User: One leucine in the KfrB domain-containing protein from Pseudomonadota offers a minibinder both its side chain and its backbone. Here are the sequences.
Target: MDTKKPPALLKPEGSFKVSVMNHSRQVDQMIRGEWMTLKVLPEAGLPKGIYQLSEAVKPDRTAKLREYDGPVVHADSRNVYQLEGKGIVQHDRAVFRGVEPTVGRRYVIAYALGVGEVKGQREAAPTKQHNAHKTRGTSLD
Starting binder: GVRLEETRYLEGGVVELRYRDLETGRVYRFEIASPRLAERFVRAIRALSPETARRIVISAYEALNQ

Here is the predicted structure of the unmutated complex.
Amino acid sequence: MDTKKPPALLKPEGSFKVSVMNHSRQVDQMIRGEWMTLKVLPEAGLPKGIYQLSEAVKPDRTAKLREYDGPVVHADSRNVYQLEGKGIVQHDRAVFRGVEPTVGRRYVIAYALGVGEVKGQREAAPTKQHNAHKTRGTSLD
Amino acid sequence: GVRLEETRYLEGGVVELRYRDLETGRVYRFEIASPRLAERFVRAIRALSPETARRIVISAYEALNQ
Repeated sequence: MDTKKPPALLKPEGSFKVSVMNHSRQVDQMIRGEWMTLKVLPEAGLPKGIYQLSEAVKPDRTAKLREYDGPVVHADSRNVYQLEGKGIVQHDRAVFRGVEPTVGRRYVIAYALGVGEVKGQREAAPTKQHNAHKTRGTSLD
Repeated sequence: GVRLEETRYLEGGVVELRYRDLETGRVYRFEIASPRLAERFVRAIRALSPETARRIVISAYEALNQ
């Protein structure tokens, strides 16, 4: 058996990932050594890539103030997963204070003395255009 | 473990699965994107140990429902 790449079995049984490619967003679960696609959803303006939800880290609550800025890549009844830099942060859903998180929307989530809240939000990033003649809209912070 | 009690074929090719948790009696309903994917999921669940199947079905329900 020739080795090509590490086997997909590096992730625990039941782990989830979100794959964004080909204008779609797939929610996959690791079952019996294979990634099994369960849902196919709109891309929601998210950057192309694979978002390993099992690798998400909890927010740092030890600093006086820590802010996380980035798009939500997935949400469930208990957690909201935000892309921040090159990593994924797993926030407790309660940080949203009952407001429904929108996948693809960018949020600024701040933890002050360990207490988290949404400080701001922006619409999903506009589609990138490489041609010079486009007019840019006003961004909100 | 879990027992698949109902499969519904919905509009757009979406398939709803209804699993009963045999330890608690609770029902978990969630949708899979296509009949082919649902068939693969159901087959995979049947091949797992009872406890693992239960854990996977519950986690799928939680992840797929907002």
How do they meet?

Reply: That leucine, target Leu38, hydrogen-bonds backbone to backbone with binder Ala33 and touches binder Ile32, Phe41 and Leu64. Two binder helices cover the neighbouring target strands. All structures and effects on binding here are computed, and none is measured. Each mutant is compared with the parent, the best binder so far.

User: Can Ile32Tyr with Ala44Met be regarded as beneficial for engaging the target?

Reply: No, it is predicted to be very detrimental. In the parent, Ile32 rests on target Leu38 and Ala44 on target Met36. Both replacements are larger, but the mutant cannot be placed reliably, so neither can be singled out.

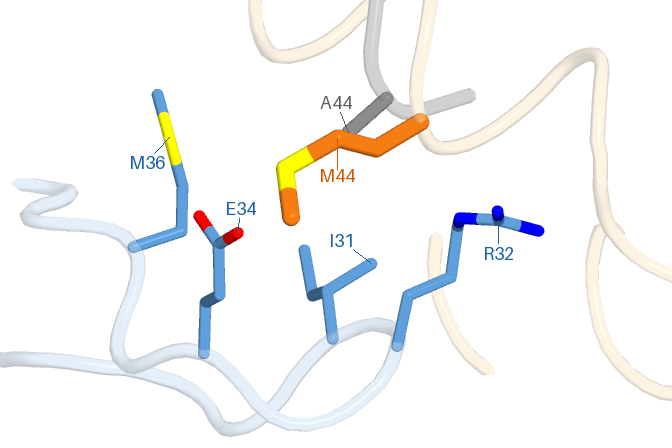
Ala44Met near target Ile31, Arg32, Glu34 and Met36, with the old side chain gray, the new one orange and the target's residues blue. Dashes in these pictures mark polar contacts in a single prediction; the description keeps to bonds found in a majority of the models.

User: Does binding get worse or better with Ala44Phe and Arg55His?

Reply: Much worse, most likely, and the model finds no dependable arrangement. Arg55 normally hydrogen-bonds to the backbone of target Glu13, which the shorter histidine may not reach. A rigid ring at 44 might also sit badly against target Met36.

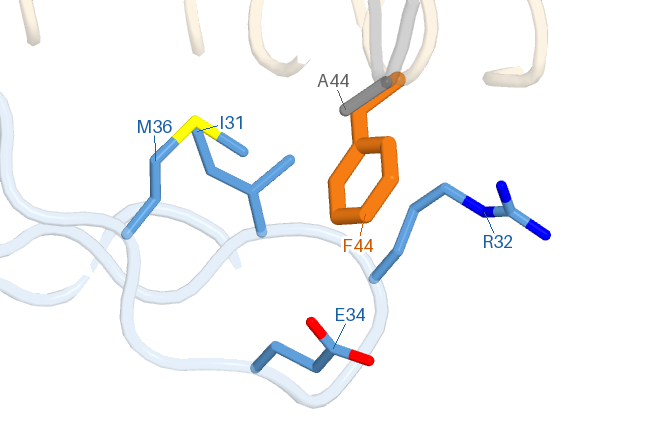
Ala44Phe beside target Ile31, Arg32, Glu34 and Met36.

User: Quick check on Leu48Ala with Leu64Arg: gain, loss, or wash?

Reply: A large predicted loss, with the docking uncertain. Leu48 lies against target Arg32, and Leu64 against target Val27, Leu38 and Lys39. Alanine offers less surface, while arginine would bring positive charge to a greasy patch beside a lysine. Either could hurt.

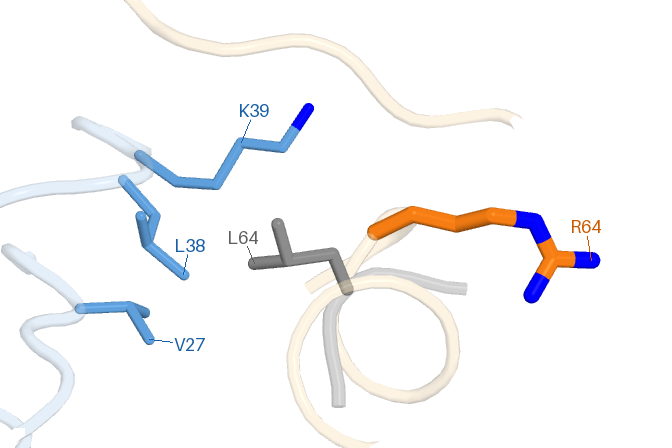
Leu64Arg with target Val27, Leu38 and Lys39.

User: Would Leu48Ile with Ala63Ser be beneficial?

Reply: No, it is predicted to be inconsequential. Isoleucine keeps the contact with target Arg32. Serine, like alanine, touches target Phe16 and hydrogen-bonds to target His74. Elsewhere, binder Ile56 picks up target Gly14 and binder Phe41 lets go of target Met36. These conservative edits seem to preserve the fit.

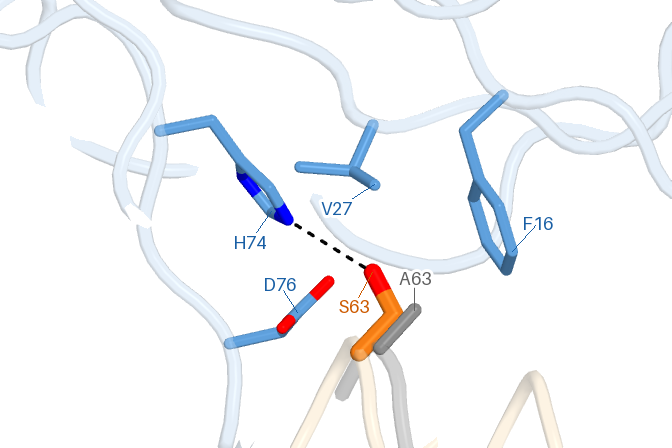
Ala63Ser among target Phe16, Val27, His74 and Asp76.

User: Is binding worse or better with Glu31Trp and Ser59Ile?

Reply: Worse, by the prediction, and no trustworthy complex emerges. Glu31 only grazes target Leu38 and Lys39, but Ser59 hydrogen-bonds to target Gln29. Isoleucine has no hydroxyl for that bond, a plausible cost, though the bulky tryptophan may contribute.

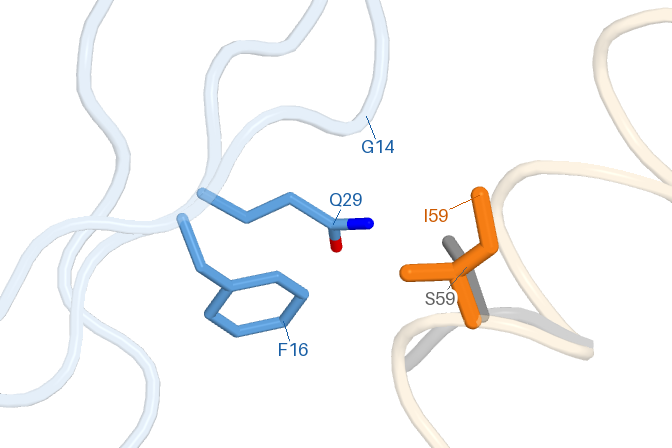
Ser59Ile near target Gly14, Phe16 and Gln29.

User: Ala44Lys with Ala63Phe: gain, loss, or wash?

Reply: A large predicted gain, and this mutant becomes the parent. Lys44 keeps alanine's contact with target Met36, reaches target Ile31 and forms a salt bridge with target Glu34. Phe63 retains target Phe16 and the backbone hydrogen bond to target His74, and now packs against target Val27, Leu53, His74 and Tyr81 too. Binder Leu37 also meets target Met36. The ring appears to fill a hydrophobic pocket that alanine left empty, while lysine supplies a complementary charge that methionine and phenylalanine lacked. How the credit divides is unknown.

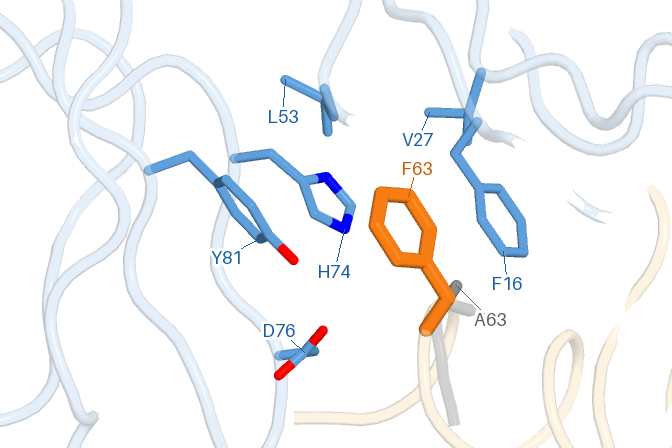
Ala63Phe among target Phe16, Val27, Leu53, His74 and Tyr81.

User: Can Glu31Gln with Ile32Val be counted as helpful?

Reply: No, it is predicted to be detrimental. Gln31 skims target Leu38 and Lys39 as glutamate did, and Val32 still touches target Leu38, so the contacts don't explain it. Losing a negative charge near the lysine is one possibility.

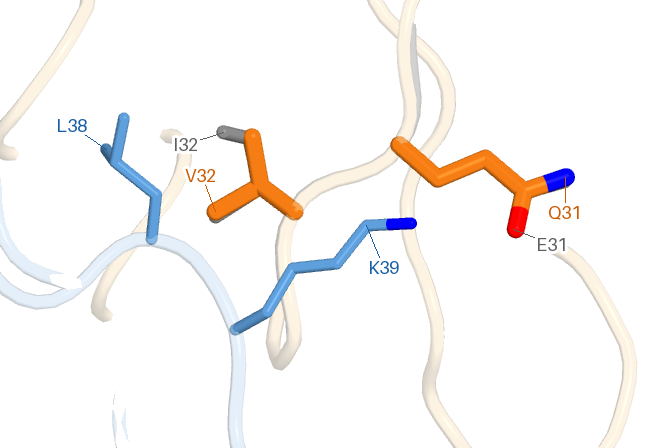
Glu31Gln and Ile32Val beside target Leu38 and Lys39.

User: Which way does binding go with Arg40Tyr and Thr52Leu?

Reply: It is expected to get worse. Tyr40 stays on target Met36 but trades arginine's salt bridge with target Glu34 for a hydrogen bond. Leu52 presses on target Glu13, which threonine hardly reached, while binder Ile56 loses that residue and binder Lys44 loses target Met36. Giving up the charge pair may be the main cost.

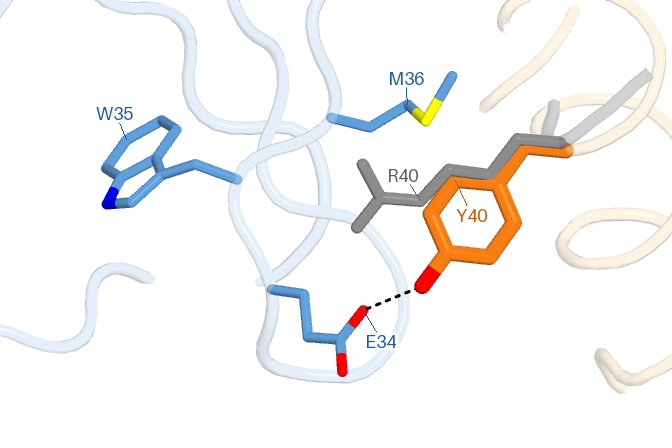
Arg40Tyr with target Glu34, Trp35 and Met36.

User: Gain, loss, or wash for Ala33Leu with Ala47Val?

Reply: A heavy loss in the model. Leu33 keeps the backbone bond to target Leu38, but its side chain meets target Val40 instead of Lys39. Val47 touches target Arg32 as alanine did. Leucine may crowd the backbone pairing, or the branched valine may suit its helix poorly.

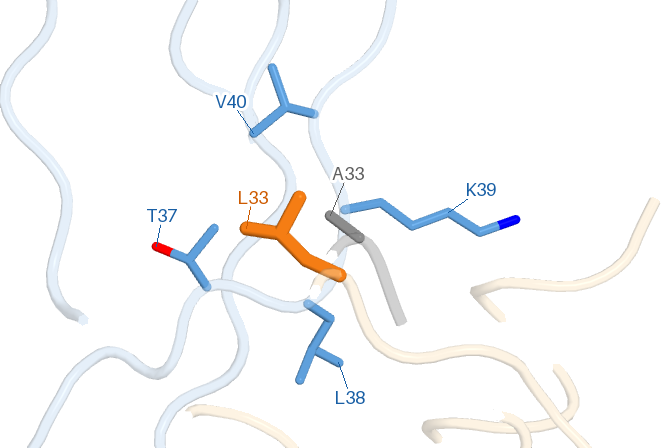
Ala33Leu along target Thr37, Leu38, Lys39 and Val40.

User: Does Glu62His with Leu64Tyr benefit engagement?

Reply: No, it is predicted to be strongly detrimental, and the binder's placement becomes unreliable. In this parent, Glu62 just brushes target Asp76 and Ser77, while Leu64 sits on target Leu38 and Lys39. Tyrosine may fit that spot badly, and histidine removes a negative charge near target Arg78.

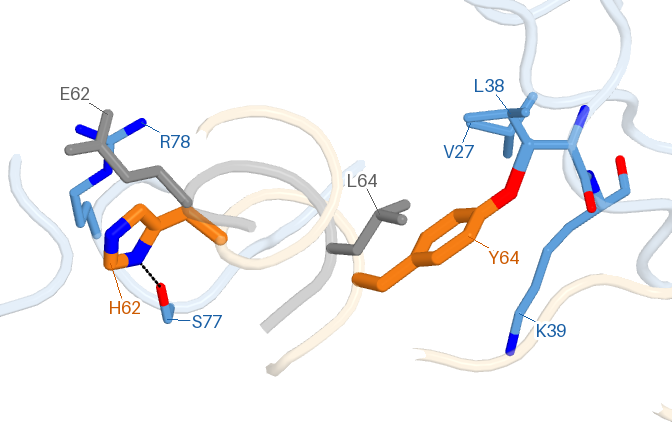
Leu64Tyr and Glu62His near target Val27, Leu38, Lys39, Ser77 and Arg78.

User: Worse or better with Leu48Arg and Ser59Ala?

Reply: Far worse, most likely. Arg48 forms a salt bridge with target Glu13, but it still lies against target Arg32, now bringing like charges together. Ala59 touches target Phe16 and gives up the hydrogen bond to target Gln29. Binder Ala47 loses target Arg32, and binder Lys44 no longer packs against target Glu34. Repulsion and the missing bond may outweigh the new bridge.

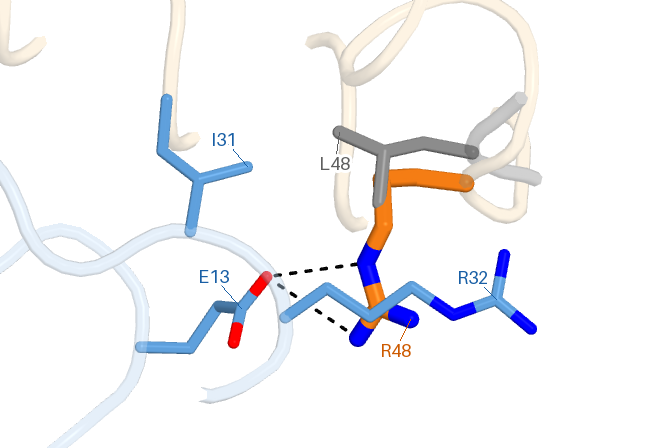
Leu48Arg near target Glu13, Ile31 and Arg32.

User: And Ile32Val with Ala33Val: gain, loss, or wash?

Reply: A large computed loss. Val32 stays on target Leu38. Val33 keeps its backbone bond and target Lys39, adding side-chain contact with target Leu38 and Val40. However, binder Leu37 and Phe41 both lose target Met36, and binder Asn65 loses its backbone bond to target Ser77. Extra bulk at 33 may shift the binder, costing contacts farther away.

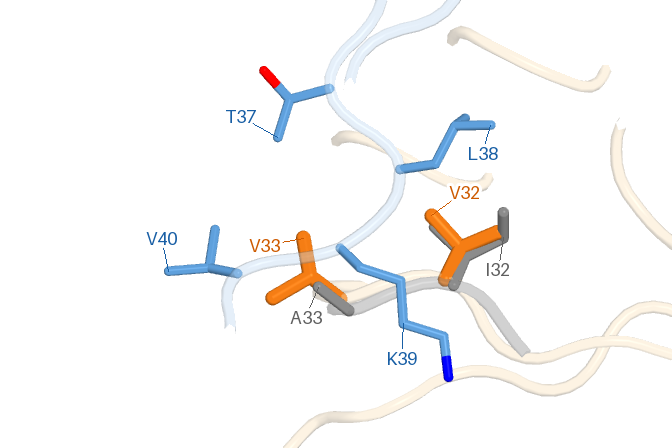
Ala33Val and Ile32Val along target Thr37, Leu38, Lys39 and Val40.

User: Is Leu37Met with Phe63Trp beneficial?

Reply: No, the prediction is that it is very detrimental. Met37 touches target Met36 and Thr37, as leucine did. Trp63 stays in the pocket but loses target Val27 and the backbone bond to target His74. Binder Lys44 gains target Arg32 and binder Leu64 gains target Val27, yet binder Phe41 loses target Met36 and binder Asn65 loses its bond to target Ser77. Tryptophan may be too large to sit as phenylalanine does.

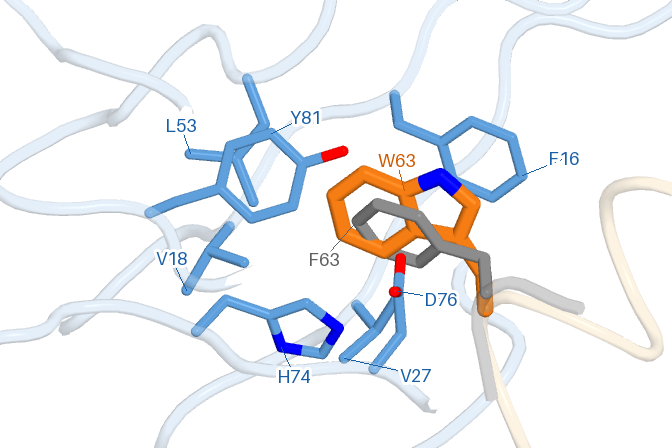
Phe63Trp among target Phe16, Val27, Leu53, His74 and Tyr81.

User: Does binding improve or worsen with Ala33Leu and Leu48Phe?

Reply: It is predicted to worsen sharply, with no credible docking to inspect. The edits enlarge the residues facing target Leu38 and Arg32. Every mutant with a larger side chain at 33 has fared badly, which suggests limited room, although each also carried another edit.

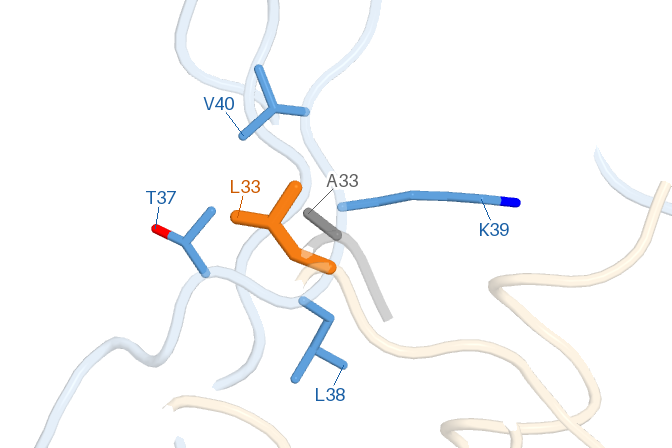
Ala33Leu beside target Thr37, Leu38, Lys39 and Val40.

User: Quick check on Phe41Tyr with Asn65Gln: gain, loss, or wash?

Reply: A predicted gain, so both edits pass into the parent. Tyr41 keeps target Ile31 and Leu38 but leaves target Met36, and Gln65 preserves the backbone bond to target Ser77. The additions lie elsewhere: binder Glu31 forms a salt bridge with target Lys39, binder Ile56 makes a backbone hydrogen bond to target Gln29, and binder Ser59 touches target Phe16. The binder may settle more closely, though which edit causes that is unclear.

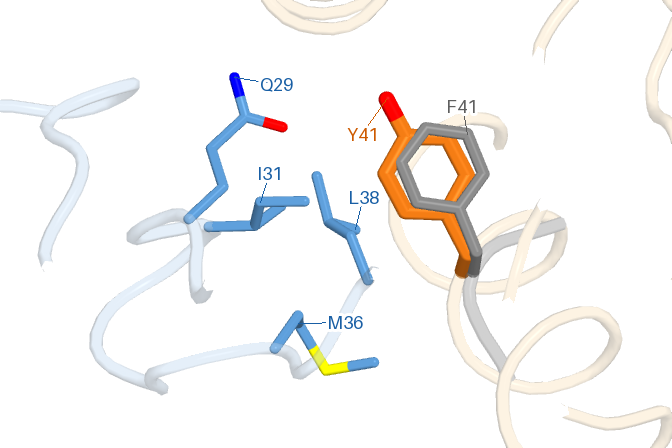
Phe41Tyr with target Gln29, Ile31, Met36 and Leu38.

User: Can Ile32Val with Leu37Met be regarded as beneficial?

Reply: Yes, it is predicted to be beneficial, and both are kept. Val32 eases off target Leu38, while Met37 covers target Met36 as well as Thr37. Binder Ala33 leaves target Lys39 to lie against target Thr37, adding a backbone bond there. Binder Tyr41 hydrogen-bonds to target Gln29, though binder Arg40 loses target Met36. The smaller valine may let the backbones pair more closely. Both edits appeared in losing mutants, so their value seems to depend on the accompanying residues.

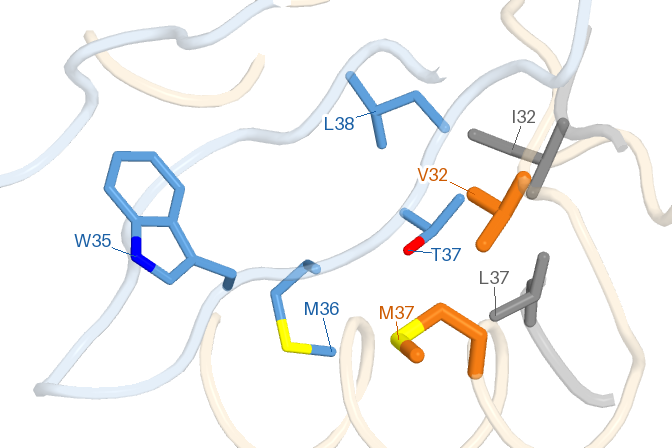
Leu37Met and Ile32Val near target Trp35, Met36, Thr37 and Leu38.

User: Which design comes out best overall?

Reply: That last mutant, carrying Ile32Val, Leu37Met, Phe41Tyr, Ala44Lys, Ala63Phe and Asn65Gln. It is predicted to bind far better than the starting binder, and its modelled interface is confident.
Final binder: GVRLEETRYLEGGVVELRYRDLETGRVYRFEVASPRMAERYVRKIRALSPETARRIVISAYEFLQQ

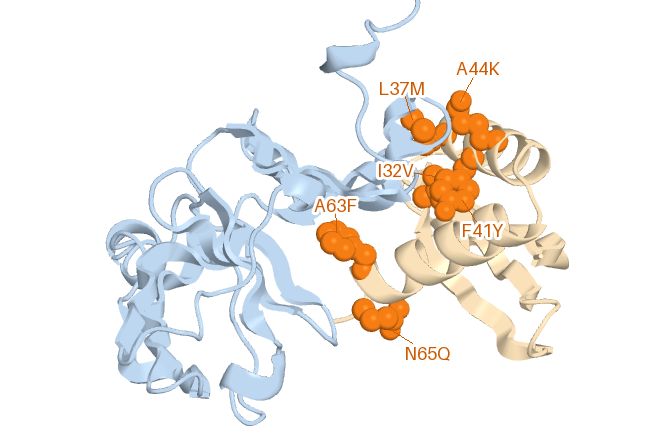
The whole final complex, with the target pale blue, the binder pale orange and side chains that differ from the start as orange spheres.

User: So what does this target want from a binder?

Reply: The predictions favor phenylalanine at binder position 63, in the pocket formed by target Phe16, Val27, Leu53, His74 and Tyr81, together with positive side chains at 40 and 44 facing target Glu34. They favor a small alanine at 33, where the backbone pairs with target Thr37 and Leu38, and aliphatic side chains at 37, 48 and 64 against target Met36, Arg32 and Leu38, respectively. Binder Tyr41 and Ser59 supply hydroxyls for target Gln29, and binder Glu31 and Glu62 pair with target Lys39 and Arg78.

The predictions argue against bulk at binder position 33, tryptophan at 63, arginine or an aromatic ring at 48 or 64, and losing the hydroxyl at 59 or the charge at 40. Because every edit came paired with another, each of these preferences remains an inference.